# A minibinder for a DUF3515 domain-containing protein

The target is a DUF3515 domain-containing protein from a Geodermatophilaceae bacterium.

Target sequence: METPEVTPESDAACPTVIGGLPILLGELQARPVRSPGPYAVAWGDPAVVLRCGVPRPVGYGPTSSLLEIQGVVWFSAEVADGRLWTAVDREVFLDVLVPSAQSSASVTMISTVIADRLPDLDSGAPATPTG

Starting binder sequence: STFRIREVEFRDENGRPIAVVTLEDDDGNPFVVPVFLNPRGLIVVRLDEPLAEEADSARVRSLFRALERVFEELEAQ

Modelled complex:
């Protein structure tokens, strides 16, 4: 696994995803965010926050159960004020903090952007689709 | 809130075994999900959306508990 520090992979991948994210996430308006990582976007209040290029999530391991939503495979865990969703099938980890007061529908909308902008590493997909 | 398996149909999706599982919730409503193993052997459940606004840890845990038998059968593929 690539480390989630700033790397050539995150510098290549994250602007592509960030550039595809909407100003309006459902009804949630994009807003400024202060982030410990170099690539973050926030919407609404309380904020849904996406970060790109984050560390492997705590608790994600060999016994984890995963959800595929709109072509992106997610690991999620409860955190103090909501749920932290981490995309685990891309070349970098991306996470989305969904506060308890916000809808997890944000994850569906963000999934479509991630799937459109970053290749799926877990599919083992051939270079050419059959059919 | 629990899920029970009503039906399992195994299919092939681009060379990958996939189980199409019909579950039943406490109210008797059917809930159909594709289930597969990723390359690392972890169970993945395909959903159109997160489990609604009930993105509740307990409901997700109940879903994966119900699918343990399907996981074993997928590994045997």
């Amino acid at each position: 696994m690539e480390t989630p520090e700033v790397t050539p992979e995150s510098d290549a991948a994250c602007p592509t995803v960030i550039g595809g994210l909407p100003i309006l996430l459902g009804e949630l308006q994009a807003r400024p965010v202060r982030s410990p990582g170099p690539y973050a976007v926030a919407w609404g209040d309380p904020a849904v926050v996406l970060r790109c290029g984050v560390p492997r999530p705590v608790g994600y391991g060999p016994t984890s159960s995963l959800l595929e939503i709109q072509g992106v495979v997610w690991f999620s865990a409860e955190v103090a004020d909501g749920r932290l969703w981490t995309a685990v099938d891309r070349e970098v980890f991306l996470d989305v903090l969904v506060p308890s007061a916000q809808s997890s529908a944000s994850v569906t909308m963000i999934s479509t952007v991630i799937a459109d902008r970053l290749p799926d590493l877990d599919s083992g997909a051939p270079a050419t689709p059959t059919g | 809130s629990t899920f029970r398996i009503r039906e399992v149909e195994f299919r092939d999706e681009n060379g990958r075994p996939i189980a199409v599982v019909t579950l039943e919730d406490d109210d008797g409503n059917p809930f159909v999900v594709p289930v597969f193993l990723n390359p690392r052997g972890l169970i993945v459940v395909r959903l159109d959306e997160p489990l609604a606004e009930e993105a509740d840890s307990a409901r997700v845990r109940s879903l994966f508990r119900a699918l343990e038998r399907v996981f074993e059968e997928l590994e045997a593929q």

All structures and binding outcomes here come from a computational model judging predicted interfaces, and none is measured.

## Strand 4 and helix 2

According to the prediction, the V44R mutant binds the target far worse than its parent, the starting binder. V44 sits on the binder's strand 4 and rests against target L66, E68 and V73. With arginine there, the model no longer places the binder reliably. A compact hydrophobic side chain suits the leucine and valine around it, while a long, charged one probably cannot be accommodated, even with the acidic E68 nearby. The change is dropped.

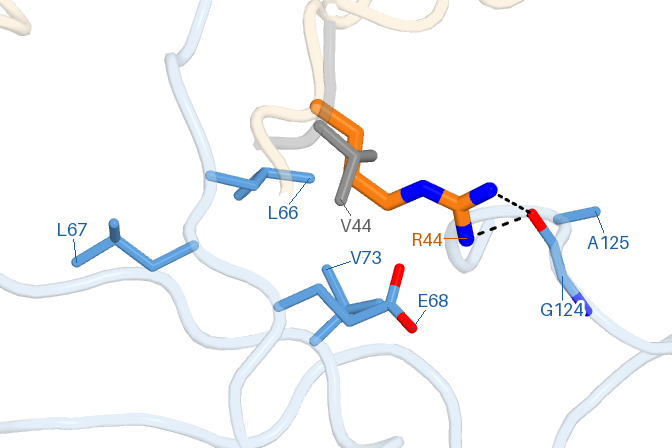
Binder change V44R, with the old side chain in gray, the new one in orange, and target residues including L66, E68 and V73 in blue. Only one of the repeated predictions is pictured each time, with dashes for its possible hydrogen bonds; the text follows the consensus of the predictions, so the two can differ.

S57W, compared with the parent, is predicted to leave affinity about the same. In binder helix 2, S57 hydrogen-bonds to target R83. Tryptophan gives up that bond and lies against target R83 and W85, while binder P50 loses touch with target V107. The added aromatic surface seems only to make up for what is lost, and the parent keeps its serine.

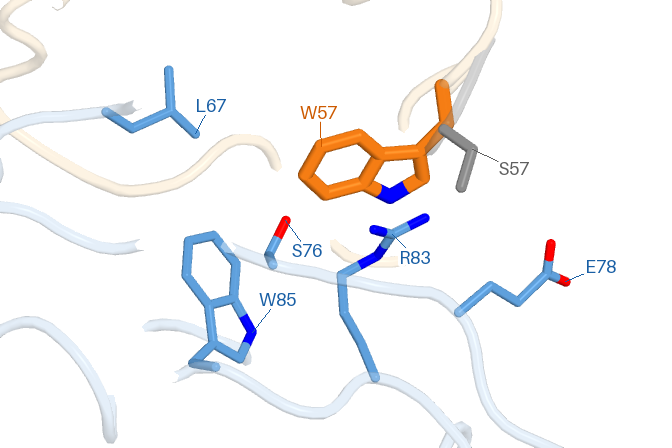
Binder change S57W beside target E78, R83 and W85.

I43W is expected to weaken binding greatly. On binder strand 4, I43 touches target S65, and its backbone hydrogen-bonds to that of target L66, helping to pair the two proteins strand to strand. The mutant yields no dependable model of the complex. One plausible reading is that the large indole ring keeps the backbones from coming close enough to pair. I43 stays.

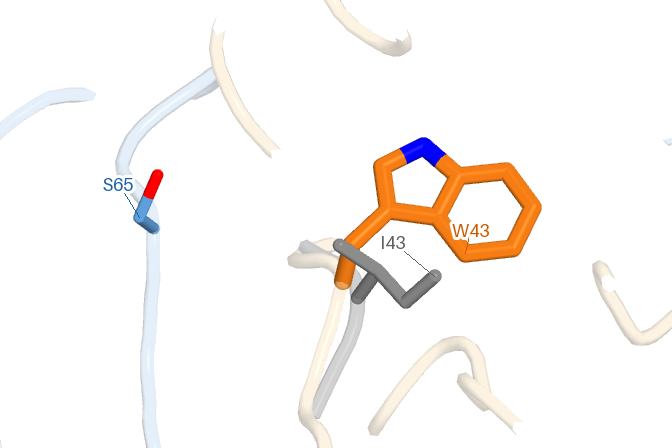
Binder change I43W next to target S65.

## The binder's loops and the strand pairing

Computed for E13R: much tighter binding to the target. This position lies in a binder loop, and neither glutamate nor arginine makes a lasting contact with the target. The binder nevertheless shifts its seat. Its R40 gains a hydrogen bond to the backbone of target V88, and its L47 and A52 take over from P50 against target I69. Binder F36 leaves target E68, and the backbone hydrogen bond between binder D48 and target Q70 disappears.

No direct contact explains the gain. The charge reversal may make this acidic binder more compatible with a site that has acidic residues of its own, or the benefit may come from the new seating. The E13R mutant becomes the parent.

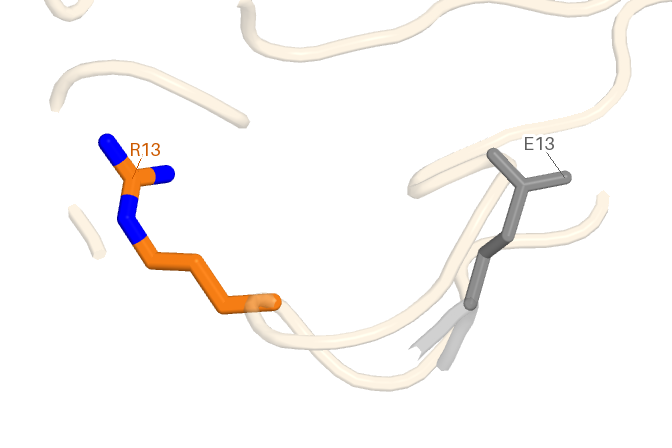
Binder change E13R, with the old binder laid onto the new pose and no target residue near enough to draw.

Predicted binding deteriorates sharply after I43V. In the parent, binder I43 still shares a backbone hydrogen bond with target L66, whereas valine only grazes target S64 and L66. Valine is also branched and comfortable in a strand, and it is just one carbon smaller. That carbon may help to hold the binder's strand in position for pairing. The change is not kept.

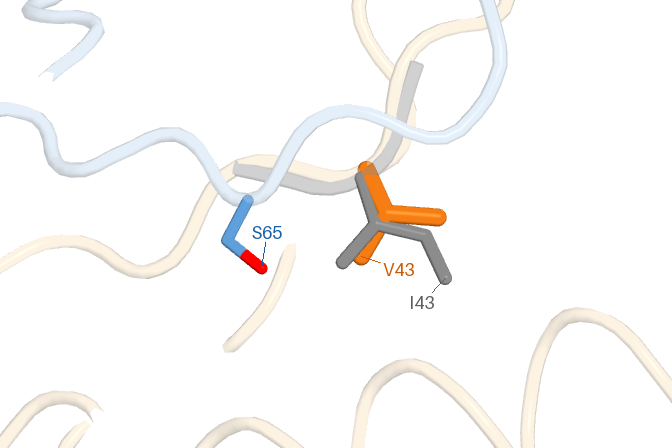
Binder change I43V alongside target S65.

The model has the V44K mutant binding far worse than the parent. Binder V44 is still nestled among target L66, E68 and V73, and lysine leaves the complex without a trustworthy arrangement. Lysine and arginine thus fare alike on different parents, which suggests that this largely nonpolar patch rejects long, positively charged side chains. V44 is retained.

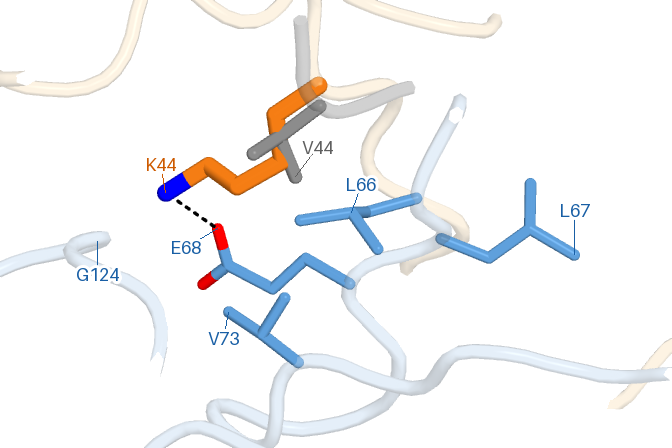
Binder change V44K among target L66, L67, E68 and V73.

Relative to the parent, A55S is predicted to reduce affinity. A55, in the loop between the binder's helices, leans on target W85 and makes a backbone hydrogen bond to target S104. Serine still bonds to S104 through the backbone but loses W85, and the binder moves.

New contacts link binder A52, R61 and F64 to target S103, E78 and R83, respectively. However, binder L42 leaves target Y60, binder A52 leaves target I69, and the backbone bond between binder I43 and target L66 breaks. A hydroxyl is probably a poorer partner for the tryptophan ring than a plain methyl, and the disturbance appears to reach the paired strands. The parent is unchanged.

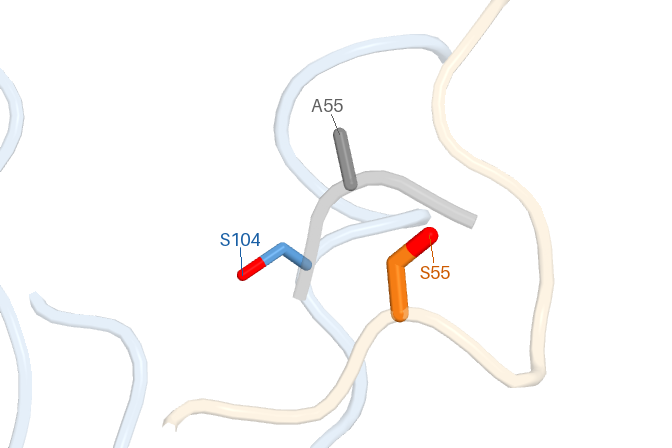
Binder change A55S near target S104, with the old binder laid onto the new pose.

## The binder's helices

S57N is expected to improve binding. In the parent, S57 of helix 2 touches target E78 and hydrogen-bonds to target R83. Asparagine keeps both interactions and adds a hydrogen bond to the backbone of target G82, while binder R61 settles against target E78.

An amide reaches farther than a hydroxyl and has separate donor and acceptor groups, which likely lets it bridge these polar partners. Given the neutral result for tryptophan on the earlier parent, well-placed hydrogen bonds seem to count for more here than bulk. The parent is now E13R/S57N.

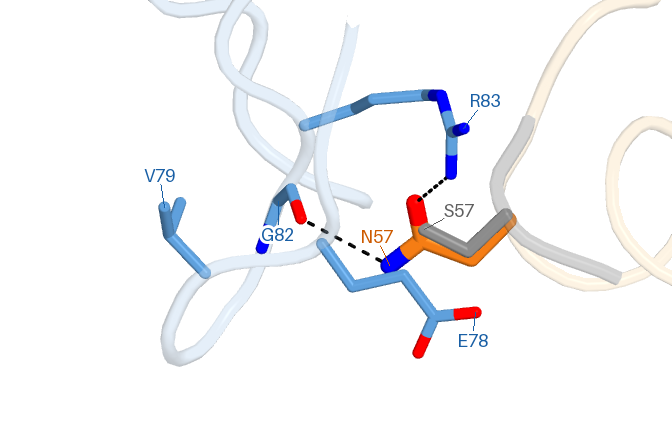
Binder change S57N with target E78, V79, G82 and R83.

Computed for V60I: essentially unaltered binding. V60, on binder helix 2, lies against target R83, and the longer isoleucine reaches target W85 as well. There is evidently room for the extra carbon, but the added contact brings no clear predicted benefit. The change is not carried forward.

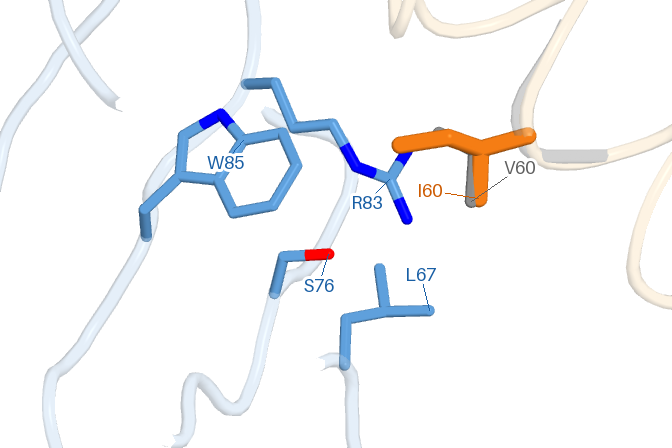
Binder change V60I facing target L67, S76, R83 and W85.

After E53N, modelled binding deteriorates substantially. E53, in binder helix 1, makes backbone hydrogen bonds to target S103 and S104 and touches target A105, at the start of a target helix. Asparagine trades all of this for a hydrogen bond to target T108.

The effects spread, as binder A55 loses target W85, and binder N57 loses its contact with target E78 and its hydrogen bond to target G82. New packing of binder N57, V60 and E75 against target G82, W85 and T63, respectively, does not compensate. The asparagine's new bond may draw this segment away from a better backbone fit. E53 stays.

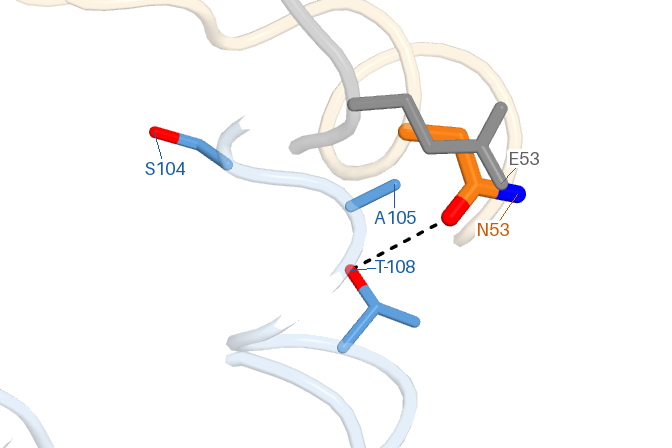
Binder change E53N near target S104, A105 and T108.

## The sheet and the loops at the interface

The R40F mutant is predicted to bind far worse than the parent. R40, in the binder loop leading into strand 4, forms a salt bridge with target D122. Phenylalanine has no charge to offer and instead rests on target S123 and A125. Binder P39 also parts from D122, and binder A52 and E53 lose their backbone hydrogen bonds to target S104. The charge pair appears to anchor this loop in a way that nonpolar contact does not, so R40 is kept.

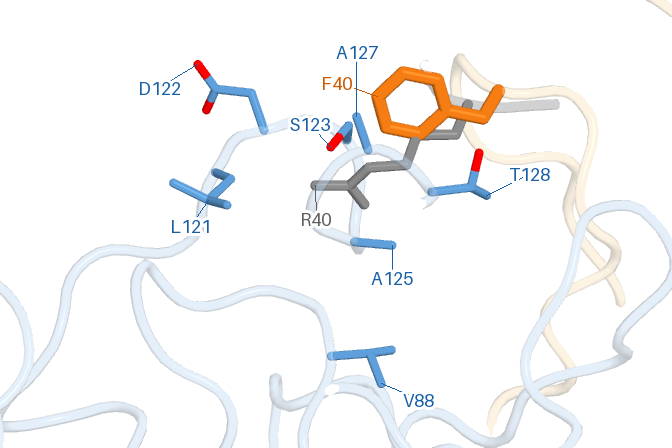
Binder change R40F with target residues including V88, D122, S123 and A125.

I43V, this time compared with the E13R/S57N parent, is predicted to reduce affinity. The loss is clear, though milder than on the previous parent, and here the backbone hydrogen bond to target L66 survives. The contacts therefore do not explain the drop. With both a smaller and a larger replacement disfavored, isoleucine's particular shape may be what supports this strand. The change is again dropped.

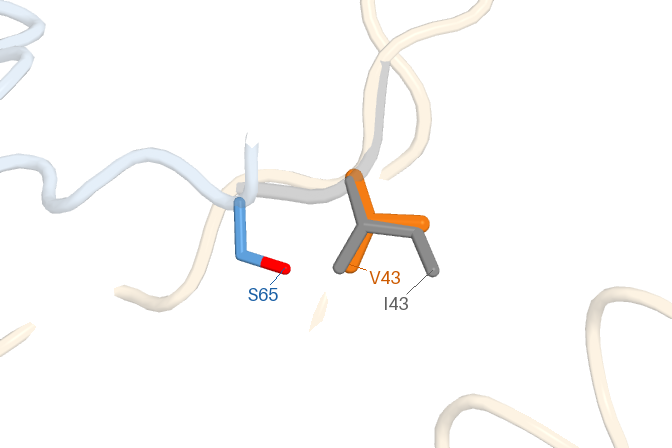
Binder change I43V beside target S65.

F36Y is expected to leave binding much as it is. F36, on binder strand 3, has no persistent target contact in this parent. Tyrosine touches target E68 and hydrogen-bonds to it. Meanwhile, binder R16 gains a salt bridge to E68 and binder R46 loses its own. The glutamate seems to exchange partners with little net effect, and the parent keeps F36.

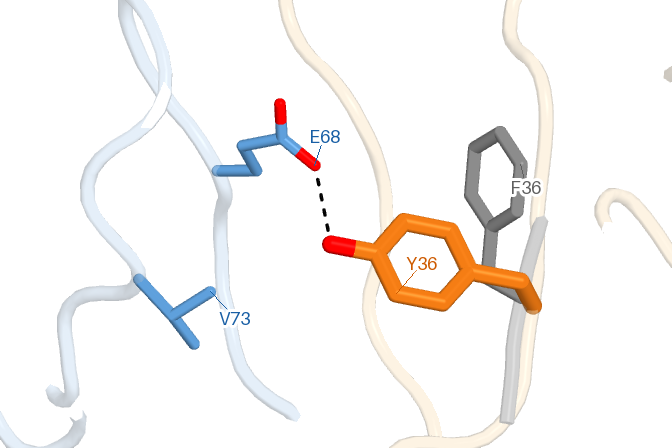
Binder change F36Y near target E68 and V73.

Computed for R46F: much weaker binding to the target. R46, on binder strand 4, lies along target E68 and forms a salt bridge with it. With phenylalanine, the model cannot settle on a convincing complex. The F36Y result suggests that this salt bridge can be spared when other polar partners step in. The trouble here may be an acidic group left facing a nonpolar ring, or the ring's poor fit beside the paired strands. R46 remains.

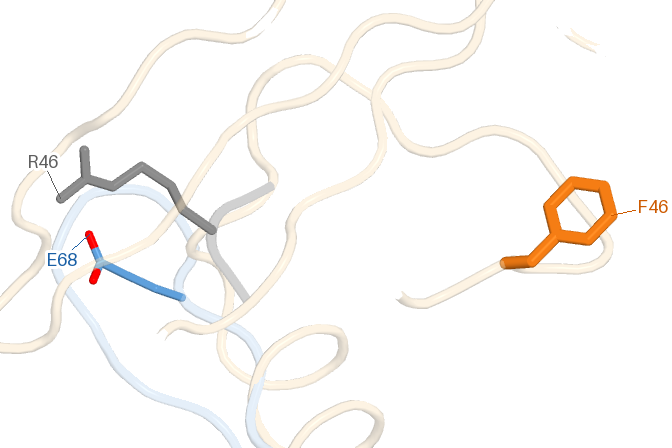
Binder change R46F at target E68, with the mutant laid onto the parent's pose.

Predicted binding remains comparable after A55M. Like alanine, methionine in this binder loop contacts target W85 and keeps the backbone hydrogen bond to target S104. Binder E49 gains contact with target T108, and binder N57 adds a hydrogen bond to target E78 and packing against target R83. In return, binder E53 loses its backbone bond to target S103, and binder R61 no longer packs against E78.

Set beside the serine result, this suggests that nonpolar character matters more than size at position 55. The change is not adopted.

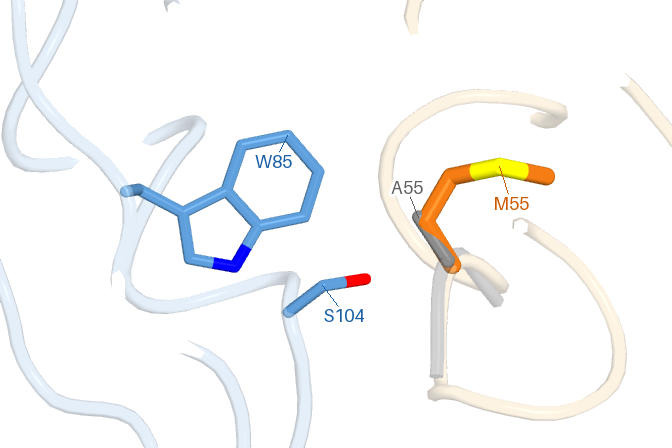
Binder change A55M beside target W85 and S104.

According to the prediction, the G41D mutant binds far worse than the parent. G41 begins binder strand 4, and neither it nor the aspartate holds a stable contact with the target. Elsewhere, packing is lost between binder P39 and target D122 and between binder R61 and target E78.

The cause is probably indirect. Glycine permits backbone angles that are costly for other residues and may shape the turn carrying binder P39 and R40. A new negative charge could also interfere with that turn's approach to D122. G41 is retained.

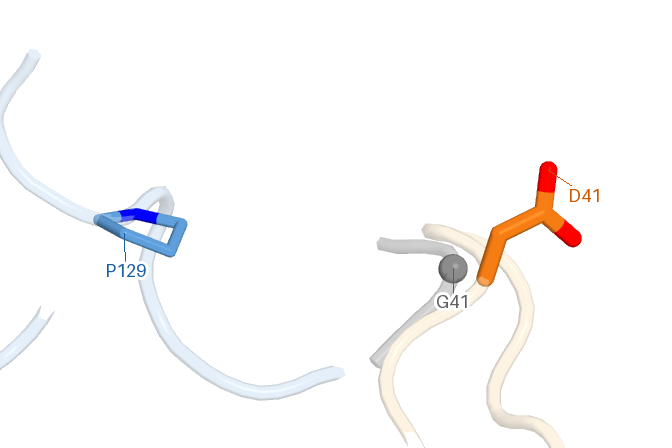
Binder change G41D with target P129.

## The whole interface

The best design overall is E13R/S57N, which is predicted to bind far better than the starting binder and has a confidently modelled interface.

Final binder sequence: STFRIREVEFRDRNGRPIAVVTLEDDDGNPFVVPVFLNPRGLIVVRLDEPLAEEADNARVRSLFRALERVFEELEAQ

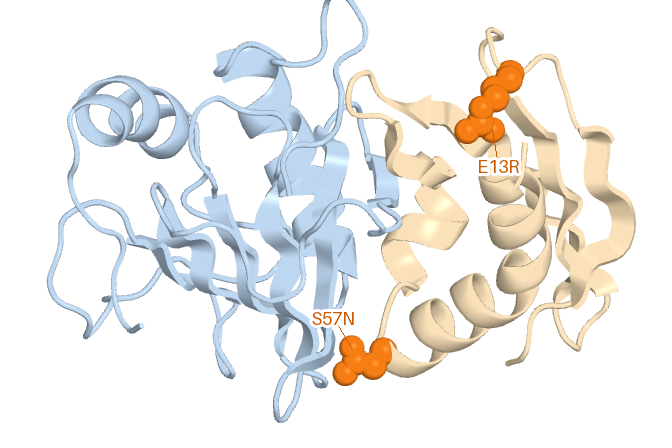
The whole final complex, with the target in pale blue, the binder in pale orange, and the side chains changed by E13R/S57N as orange spheres.

The predictions favor a binder that pairs a strand with target L66 to E68, using the backbones of binder I43, V45 and L47. Nonpolar side chains surround this pairing: binder L42 meets target Y60, P62 and L66, while binder V45, L47 and F64 cover target L67. Along the strand, the preferred choices are isoleucine at 43, a compact hydrophobic residue at 44 and arginine at 46 opposite target E68. Leading into it, they are arginine at 40 for target D122 and glycine at 41.

On the binder's helical side, the predictions favor glutamate at 53, with its backbone bonds to target S103 and S104, a nonpolar residue at 55 against target W85, and asparagine at 57 to hydrogen-bond with target G82 and R83. Away from the contact surface, they strongly prefer arginine to glutamate at binder position 13. Extra contact from Y36, M55, W57 or I60 in the binder is tolerated without a predicted gain.

The changes to avoid in the binder, by these predictions, are long positive side chains at 44, valine or tryptophan at 43, phenylalanine in place of R40 or R46, aspartate at 41, asparagine at 53 and serine at 55.